# Antibody swaps against ribosomal protein S16

The target is protein S16 of the 30S ribosomal subunit from Fokinia, possibly just one domain of it.

Target sequence: MSLKIRLARTRGKPFRIVAADVRAPRDGKFKYNLGYYNPVLNCEPSDKFKIDLEKAEFLISQGAQVSKRVAKLMSLCTEKNIIKR

The site centres on a helix running through Lys68, Arg69, Ala71, Lys72, Leu73, Met74, Ser75 and Leu76. The loop around Val66 flanks it, as does a patch containing Tyr37, Pro39 and Phe49.

The binder is an antibody Fv. Its residues are tagged HC (heavy chain) or LC (light chain) and numbered sequentially along each chain, not by an antibody scheme.

Starting design: VH: DVQLQESGPSLVKPSQTLSLTCSVTGDSVRGYFWSWIRKFPGNRLEYMGYVFLNGNTDYNPSLKSRISITRDTSKNQYYLDLNSVTTEDTATYYCANTLRGYWGQGTLVTVSA VL: DIVLTQSPATLSVTPGNSVSLSCRASQSVEAFLHWYQQKSHESPRLLIKAASILMSGIPSRFSGSGSGTDFTLSINSVETEDFGMYFCQQLFSDSETFGGGTKLEIK

In silico complex, binder last:
Amino acid sequence: MSLKIRLARTRGKPFRIVAADVRAPRDGKFKYNLGYYNPVLNCEPSDKFKIDLEKAEFLISQGAQVSKRVAKLMSLCTEKNIIKR
Amino acid sequence: DVQLQESGPSLVKPSQTLSLTCSVTGDSVRGYFWSWIRKFPGNRLEYMGYVFLNGNTDYNPSLKSRISITRDTSKNQYYLDLNSVTTEDTATYYCANTLRGYWGQGTLVTVSA
Amino acid sequence: DIVLTQSPATLSVTPGNSVSLSCRASQSVEAFLHWYQQKSHESPRLLIKAASILMSGIPSRFSGSGSGTDFTLSINSVETEDFGMYFCQQLFSDSETFGGGTKLEIK
């Protein structure tokens, strides 16, 4: 029941930002889709990544781990990078 | 607004330990990346290390045996200890959250006999 | 370590002209690159985060571009307050690094 917030890549798509069981395979099932990150697109800064910051922070407060790469994206967030639900 | 302020001695003798405190307001040192950076005479900036979620740290390999970064979440402070200093450690020391662009004002530390 | 090479080391410019400052990384840092301005006796001031995101309060004459290994800071119509040192910083690896800086000075 331990979750980790990490990047997940699928063929032909940008990285997803997901929360998944820490024991799950890197290509395995995830519990939450928290957003996306596209490191290679030359686009508006707000379009390079989006993250459900409130959900991510809530999961961390409940004991979820977070990868360094996702923690860096969370630190870089502006209003335009935040998914509002 | 987030503010960072360094405090500690401005003069340290060779072979002693340089100890600095960063006091943070407007954000919690419990989260993310909280770094120490120094600027040498001649305008060269050097990353020293950070403390991250759950107290994990990362240190510049060139300092690995001499550096310790710790935090006190109840005081919302984090600390630098640099052991066995020499005159080459004379620099302006900054605490910073570099991913978010928050910097302290800097404190000059001179290592001299 | 990822080495950041800034060029030129010094750039002399007449106010009103535009300039571009280069930062090249020894390996890809994706978009994890910051641009700073630092004037004498001041802390670094973050101008551009994540290669291209202009920080609040920074004049729109500043812009950043690039990804991977080649990055550019552009200043359109330089003003007298823009003179000083400019640094790039990569935040991709755990051992972050800074460039050697470019001094922007009046011609």

All structures and binding changes here are computed, not measured. Each trial is compared with the current lead, initially the starting design.

## HC L99G

Q: If we make HC L99G, do we lose affinity?

A: Yes, predicted affinity falls sharply. HC Leu99 in CDR-H3 lies against target Lys72, Ser75 and Leu76, whereas glycine only grazes Ser75. New contacts elsewhere do not compensate, which suggests that the leucine's nonpolar bulk helps seat the helix.

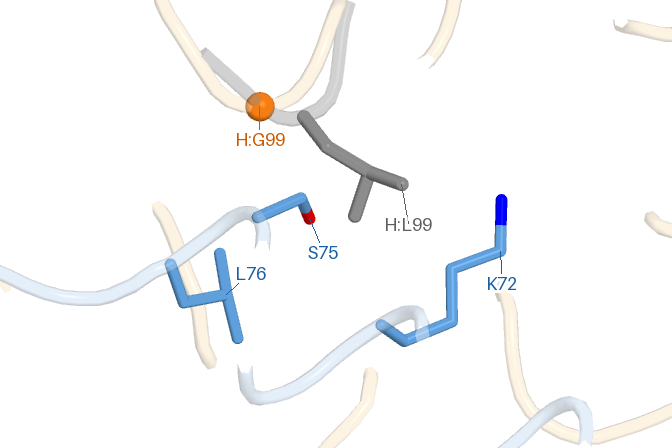
HC L99G beside target Lys72, Ser75 and Leu76, with the old side chain in gray, the new in orange and target residues in blue. The close-ups each come from a single predicted structure, whose polar contacts are dashed; a bond that most other predictions lack is treated as absent in the text.

## LC L91E

Q: Is LC L91E worth synthesizing if my goal is tighter binding?

A: No, it is predicted to bind worse. The backbone of LC Leu91 in CDR-L3 hydrogen-bonds to target Lys72. Glutamate only brushes Lys72 and Ser75, and the backbone bond from LC Phe92 also disappears. LC Glu96 gains a salt bridge to Lys72, but the added charge may unsettle the loop.

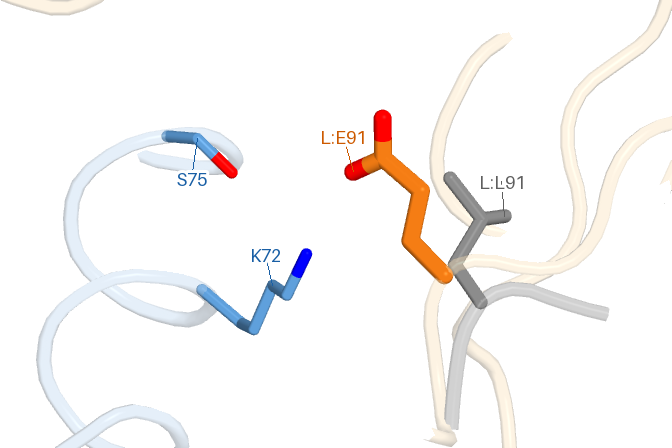
LC L91E with target Lys72 and Ser75.

## LC F92I

Q: How would you characterise the effect of LC F92I on binding?

A: Neutral: modelled binding is about the same. Isoleucine at this CDR-L3 position rests on target Arg69 as phenylalanine does, though the backbone hydrogen bond to Lys72 is lost. A ring seems unnecessary here. The swap is not kept.

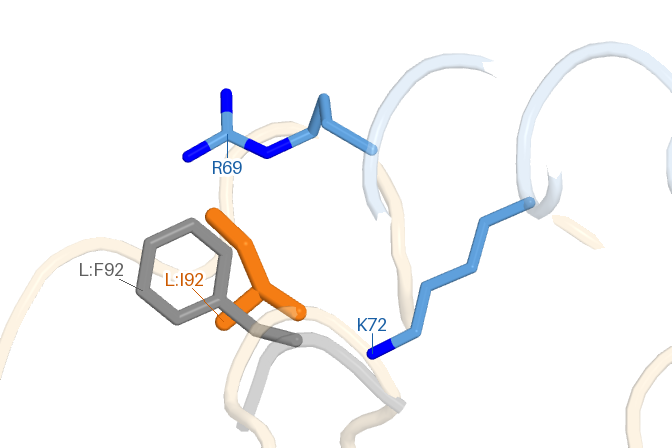
LC F92I with target Arg69 and Lys72.

## LC E30Y

Q: Is LC E30Y affinity-enhancing, affinity-reducing or neutral?

A: Strongly affinity-reducing, by prediction. LC Glu30 in CDR-L1 hydrogen-bonds to target Tyr37, touches Pro39 and forms a salt bridge with Arg69. The tyrosine variant cannot be placed reliably on the target, so its contacts are unknown. A bulky, uncharged ring may be a poor substitute for the carboxylate.

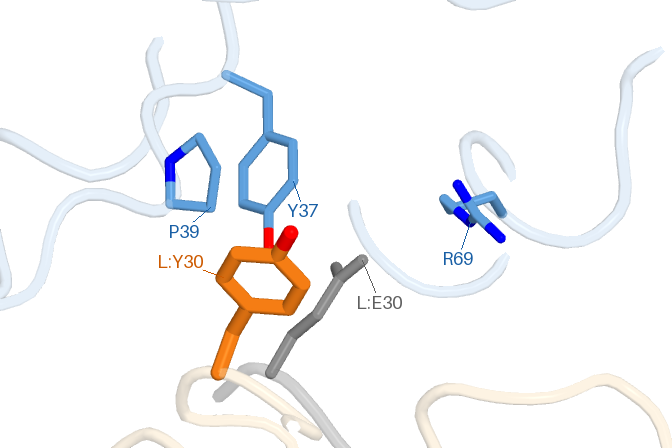
LC E30Y with target Tyr37, Pro39 and Arg69.

## HC F33Q

Q: Would HC F33Q give a stronger or weaker binder?

A: Much weaker, the model predicts. HC Phe33 in CDR-H1 covers target Ala71 and Lys72, and with glutamine no trustworthy arrangement emerges. A ring plausibly suits the alanine methyl and the lysine's hydrocarbon stem better than a flexible polar amide does.

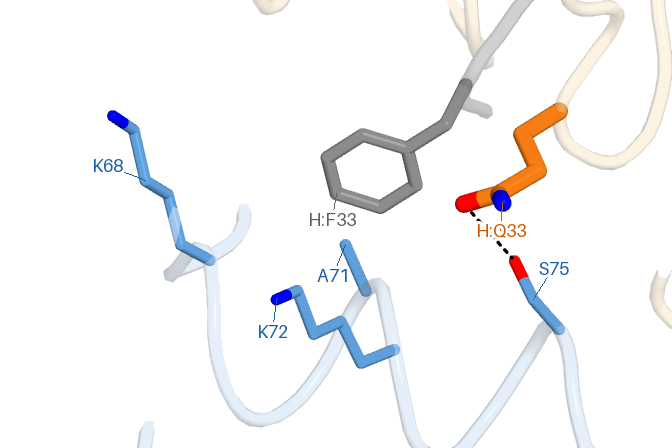
HC F33Q with target Lys68, Ala71, Lys72 and Ser75.

## HC F52L

Q: Does HC F52L cost us affinity?

A: Yes, computed affinity falls. HC Phe52 in CDR-H2 leans on target Lys68 and Ala71, while leucine makes no lasting contact. Both are nonpolar, so the ring's reach and flat face probably matter.

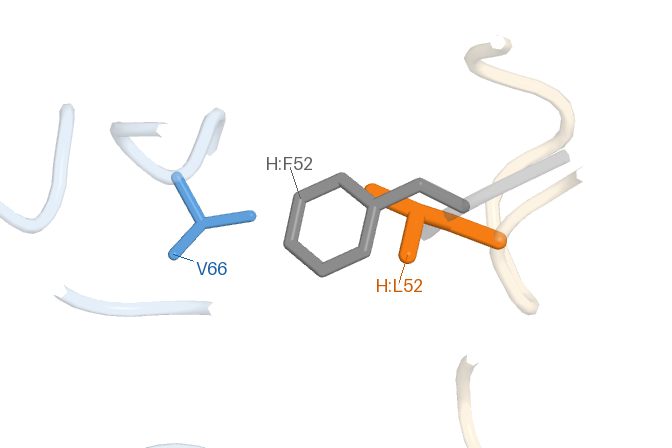
HC F52L near target Val66, with the old binder laid onto the new pose.

## HC Y32F

Q: For tighter binding, is HC Y32F worth making?

A: Yes, it is predicted to bind better. HC Tyr32 in CDR-H1 contacts target Met74, and phenylalanine adds Val66 and Ala71. Removing the hydroxyl likely lets the ring settle into this nonpolar patch without burying a polar group. This variant becomes the current lead.

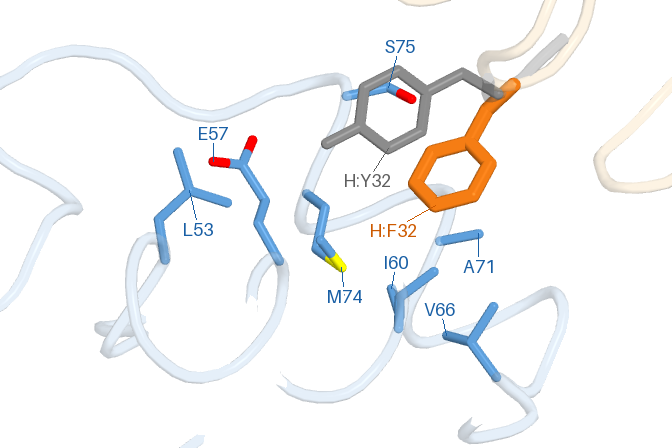
HC Y32F among target residues including Ile60, Val66, Ala71 and Met74.

## LC E30P

Q: What effect does LC E30P have on binding?

A: Unfavourable: predicted binding suffers. Proline keeps the contact with target Pro39 but gives up glutamate's hydrogen bond to Tyr37 and salt bridge to Arg69. New backbone bonds from CDR-L3 do not offset this. Since tyrosine also fares badly, the carboxylate's polar contacts seem valuable, though proline may also constrain the loop.

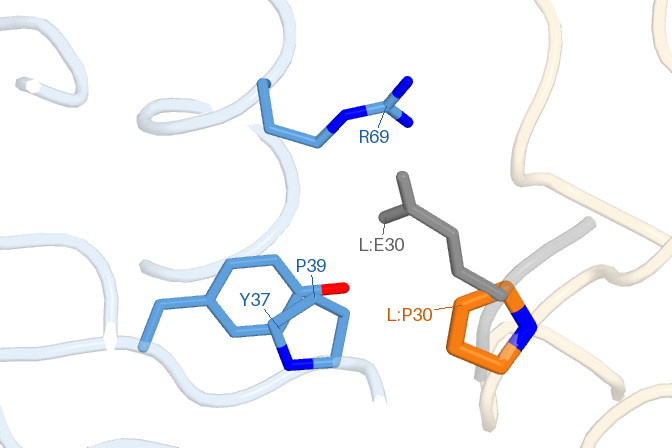
LC E30P with target Tyr37, Pro39 and Arg69.

## HC L99N

Q: Does HC L99N enhance affinity, reduce it or leave it alone?

A: It greatly reduces modelled affinity. Asparagine retains target Ser75 but loses leucine's hold on Lys72 and Leu76, and HC Phe32 slips off Val66 and Ala71. Asparagine is close to leucine in size, so this result and the glycine one together suggest a need for both bulk and nonpolar character.

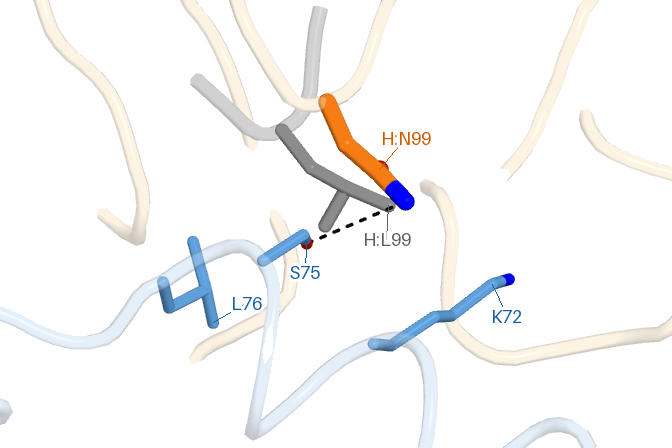
HC L99N with target Lys72, Ser75 and Leu76.

## LC F92Y

Q: With LC F92Y, would you call the binder stronger or weaker?

A: Neither; the prediction is comparable to before. Tyrosine preserves phenylalanine's packing on target Arg69 and its backbone bond to Lys72, and the hydroxyl finds no new partner. As with isoleucine, the position looks tolerant. The current lead keeps phenylalanine.

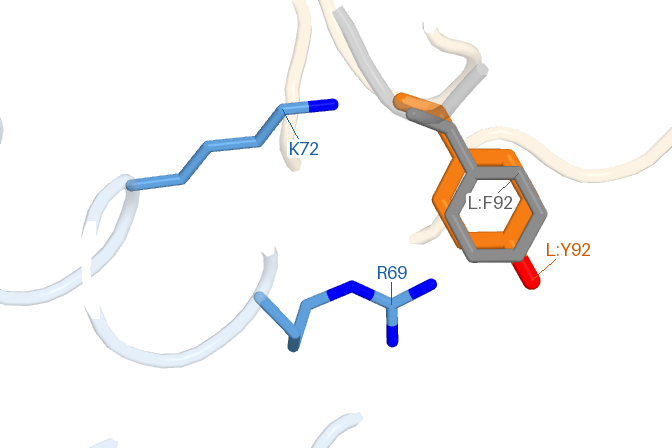
LC F92Y with target Arg69 and Lys72.

## LC D94W

Q: If we make LC D94W, do we lose affinity?

A: Yes, the predicted loss is large. LC Asp94 in CDR-L3 forms a salt bridge with target Lys68, and the tryptophan variant has no dependable modelled position on the target. Lost charge pairing, excess bulk or both could be responsible.

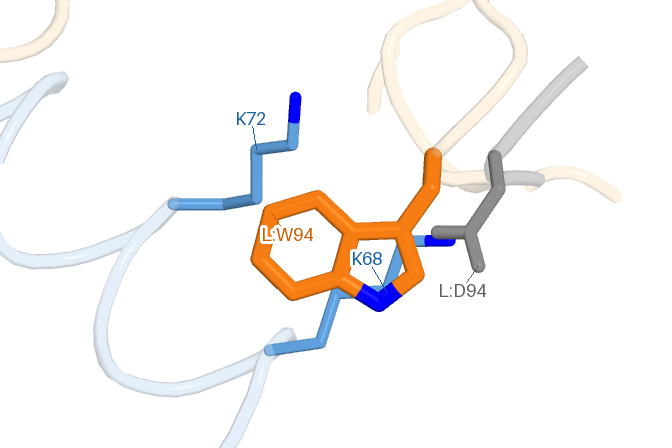
LC D94W with target Lys68 and Lys72.

## HC Y50E

Q: Should I synthesize HC Y50E if I want tighter binding?

A: No, it is expected to bind worse. In CDR-H2, the hydrogen bond from HC Tyr50 to target Lys68 becomes a salt bridge. However, HC Phe52 loses target Ala71, HC Arg100 loses Ser75, and LC Lys49 stops packing on Leu76. The charge pair may not repay these shifts and the cost of stripping water from glutamate.

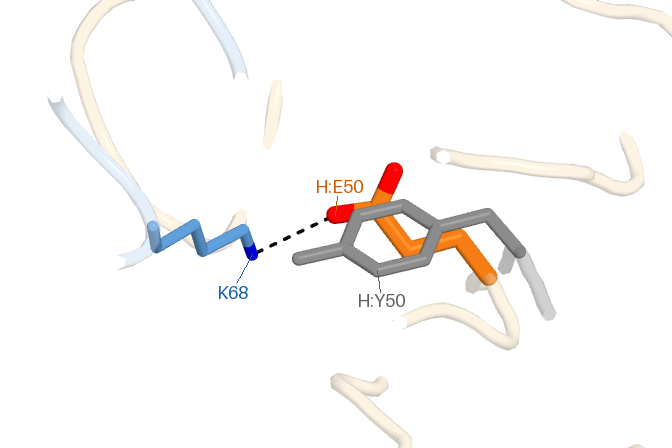
HC Y50E with target Lys68.

## HC L53Y

Q: How would you characterise the effect of HC L53Y?

A: Favourable: computed binding improves. HC Leu53 in CDR-H2 hardly reaches target Ile60 and Val66. Tyrosine lies against Gln65 and Val66 and hydrogen-bonds to the Val66 backbone. Its length and polar tip appear to suit this loop, even though LC Phe32 and LC Phe92 lose their packing on Arg69. The swap joins HC Y32F in the current lead.

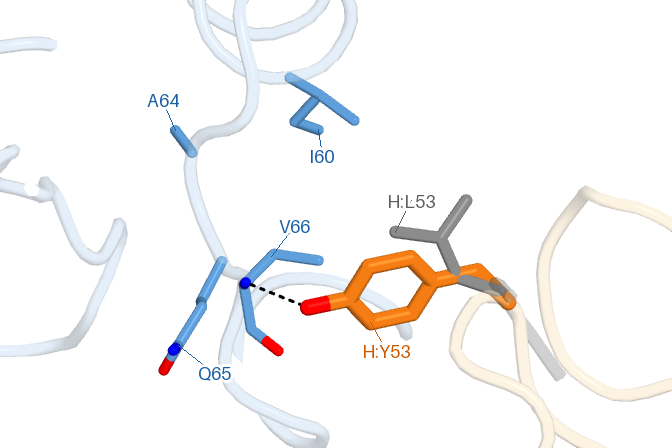
HC L53Y with target Ile60, Ala64, Gln65 and Val66.

## LC A31F

Q: Would you classify LC A31F as affinity-enhancing, affinity-reducing or neutral?

A: Affinity-enhancing, by prediction. LC Ala31 in CDR-L1 touches only target Lys48, while phenylalanine also reaches Tyr37, Phe49 and Leu73, apparently filling a hydrophobic hollow. LC Phe32 and LC Phe92 regain their packing on Arg69. LC Glu30 loses its salt bridge to Arg69, so that pairing seems dispensable here. The current lead takes on this swap.

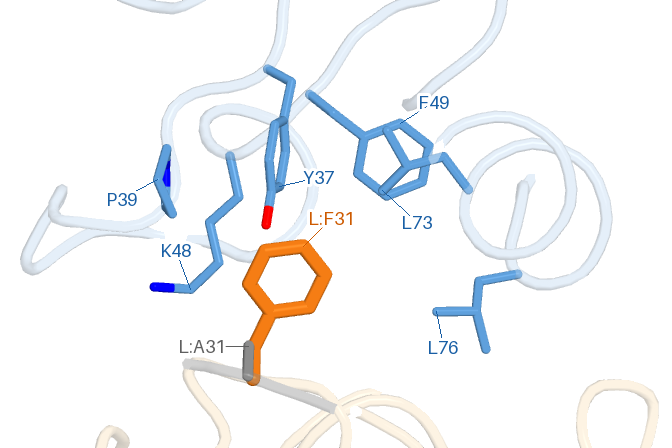
LC A31F with target Tyr37, Pro39, Lys48, Phe49, Leu73 and Leu76.

## HC Y50N

Q: Does HC Y50N make a stronger or weaker binder?

A: Neither; modelled binding stays about level. In the current lead, HC Tyr50 only skims target Lys68. Asparagine makes no consistent contact, and HC Asp58 picks up a salt bridge to that lysine. The ring looks expendable, so the earlier glutamate penalty may reflect charge, although it arose in a different lead. The swap is not adopted.

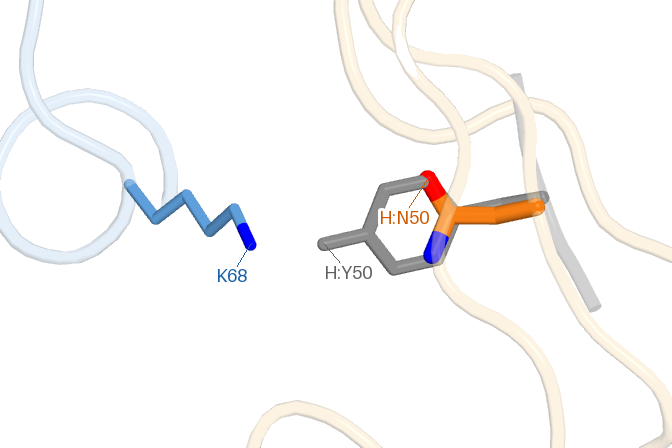
HC Y50N with target Lys68.

## LC I53E

Q: Do we give up affinity with LC I53E?

A: No, predicted affinity is about the same. LC Ile53 in CDR-L2 contacts target Pro45 and Thr78, while glutamate just brushes Thr78. This packing probably contributes little, perhaps because it lies at the rim of the site. The current lead is unchanged.

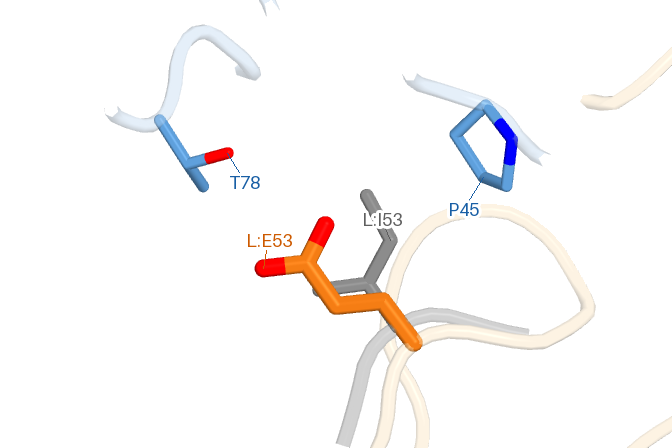
LC I53E with target Pro45 and Thr78.

## LC L91S

Q: Is LC L91S worth synthesizing for tighter binding?

A: Probably not; computed binding looks unchanged. Serine keeps leucine's backbone hydrogen bond to target Lys72, and LC His34 gains contact with Leu76. Glutamate loses that bond, so this position seems to need a side chain that leaves the backbone in place, rather than leucine specifically. The swap is left out.

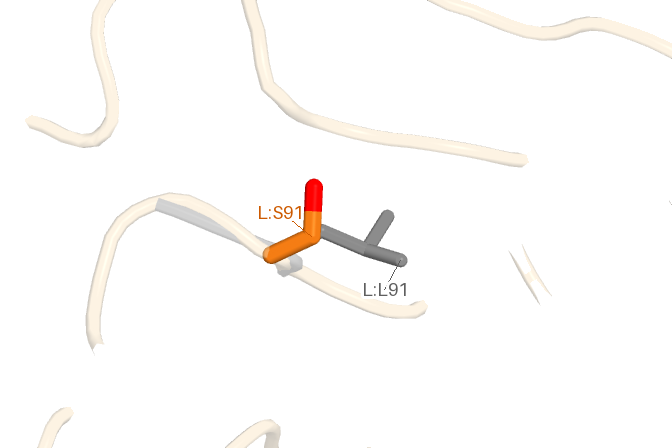
LC L91S, with no target residue close enough to be drawn.

## The resulting design

The best design is HC Y32F + HC L53Y + LC A31F. It is predicted to bind far better than the start, with a confidently modelled interface.

Final design: VH: DVQLQESGPSLVKPSQTLSLTCSVTGDSVRGFFWSWIRKFPGNRLEYMGYVFYNGNTDYNPSLKSRISITRDTSKNQYYLDLNSVTTEDTATYYCANTLRGYWGQGTLVTVSA VL: DIVLTQSPATLSVTPGNSVSLSCRASQSVEFFLHWYQQKSHESPRLLIKAASILMSGIPSRFSGSGSGTDFTLSINSVETEDFGMYFCQQLFSDSETFGGGTKLEIK

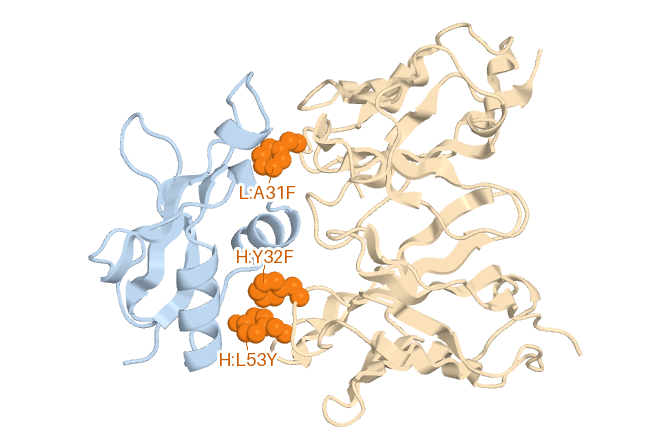
The whole final complex, with the target in pale blue, the binder in pale orange and side chains that differ from the start as orange spheres.

## What this target wants from a binder

The predictions favor nonpolar cover along the central helix: aromatic rings at HC 33 and HC 52 over target Lys68, Ala71 and Lys72, and leucine at HC 99 against Lys72, Ser75 and Leu76.

The predicted gains come from fitting rings to the flanking surfaces. Phenylalanine at HC 32 suits target Val66, Ala71 and Met74. Tyrosine at HC 53 bonds to the Val66 backbone, and phenylalanine at LC 31 nestles against Tyr37, Phe49 and Leu73.

The predictions also favor keeping LC Glu30 by target Tyr37 and LC Asp94 by Lys68 and Lys72, with the CDR-L3 backbone bonded to Lys72. LC 92 and LC 53 tolerate the swaps tried, as LC 91 does serine and HC 50 does asparagine.

They argue against shrinking the helix-covering side chains or making them polar, and against replacing those acids with large rings. Although the helix is positively charged, glutamate at LC 91 or HC 50 lowers predicted affinity, so added negative charge is no substitute for a close fit.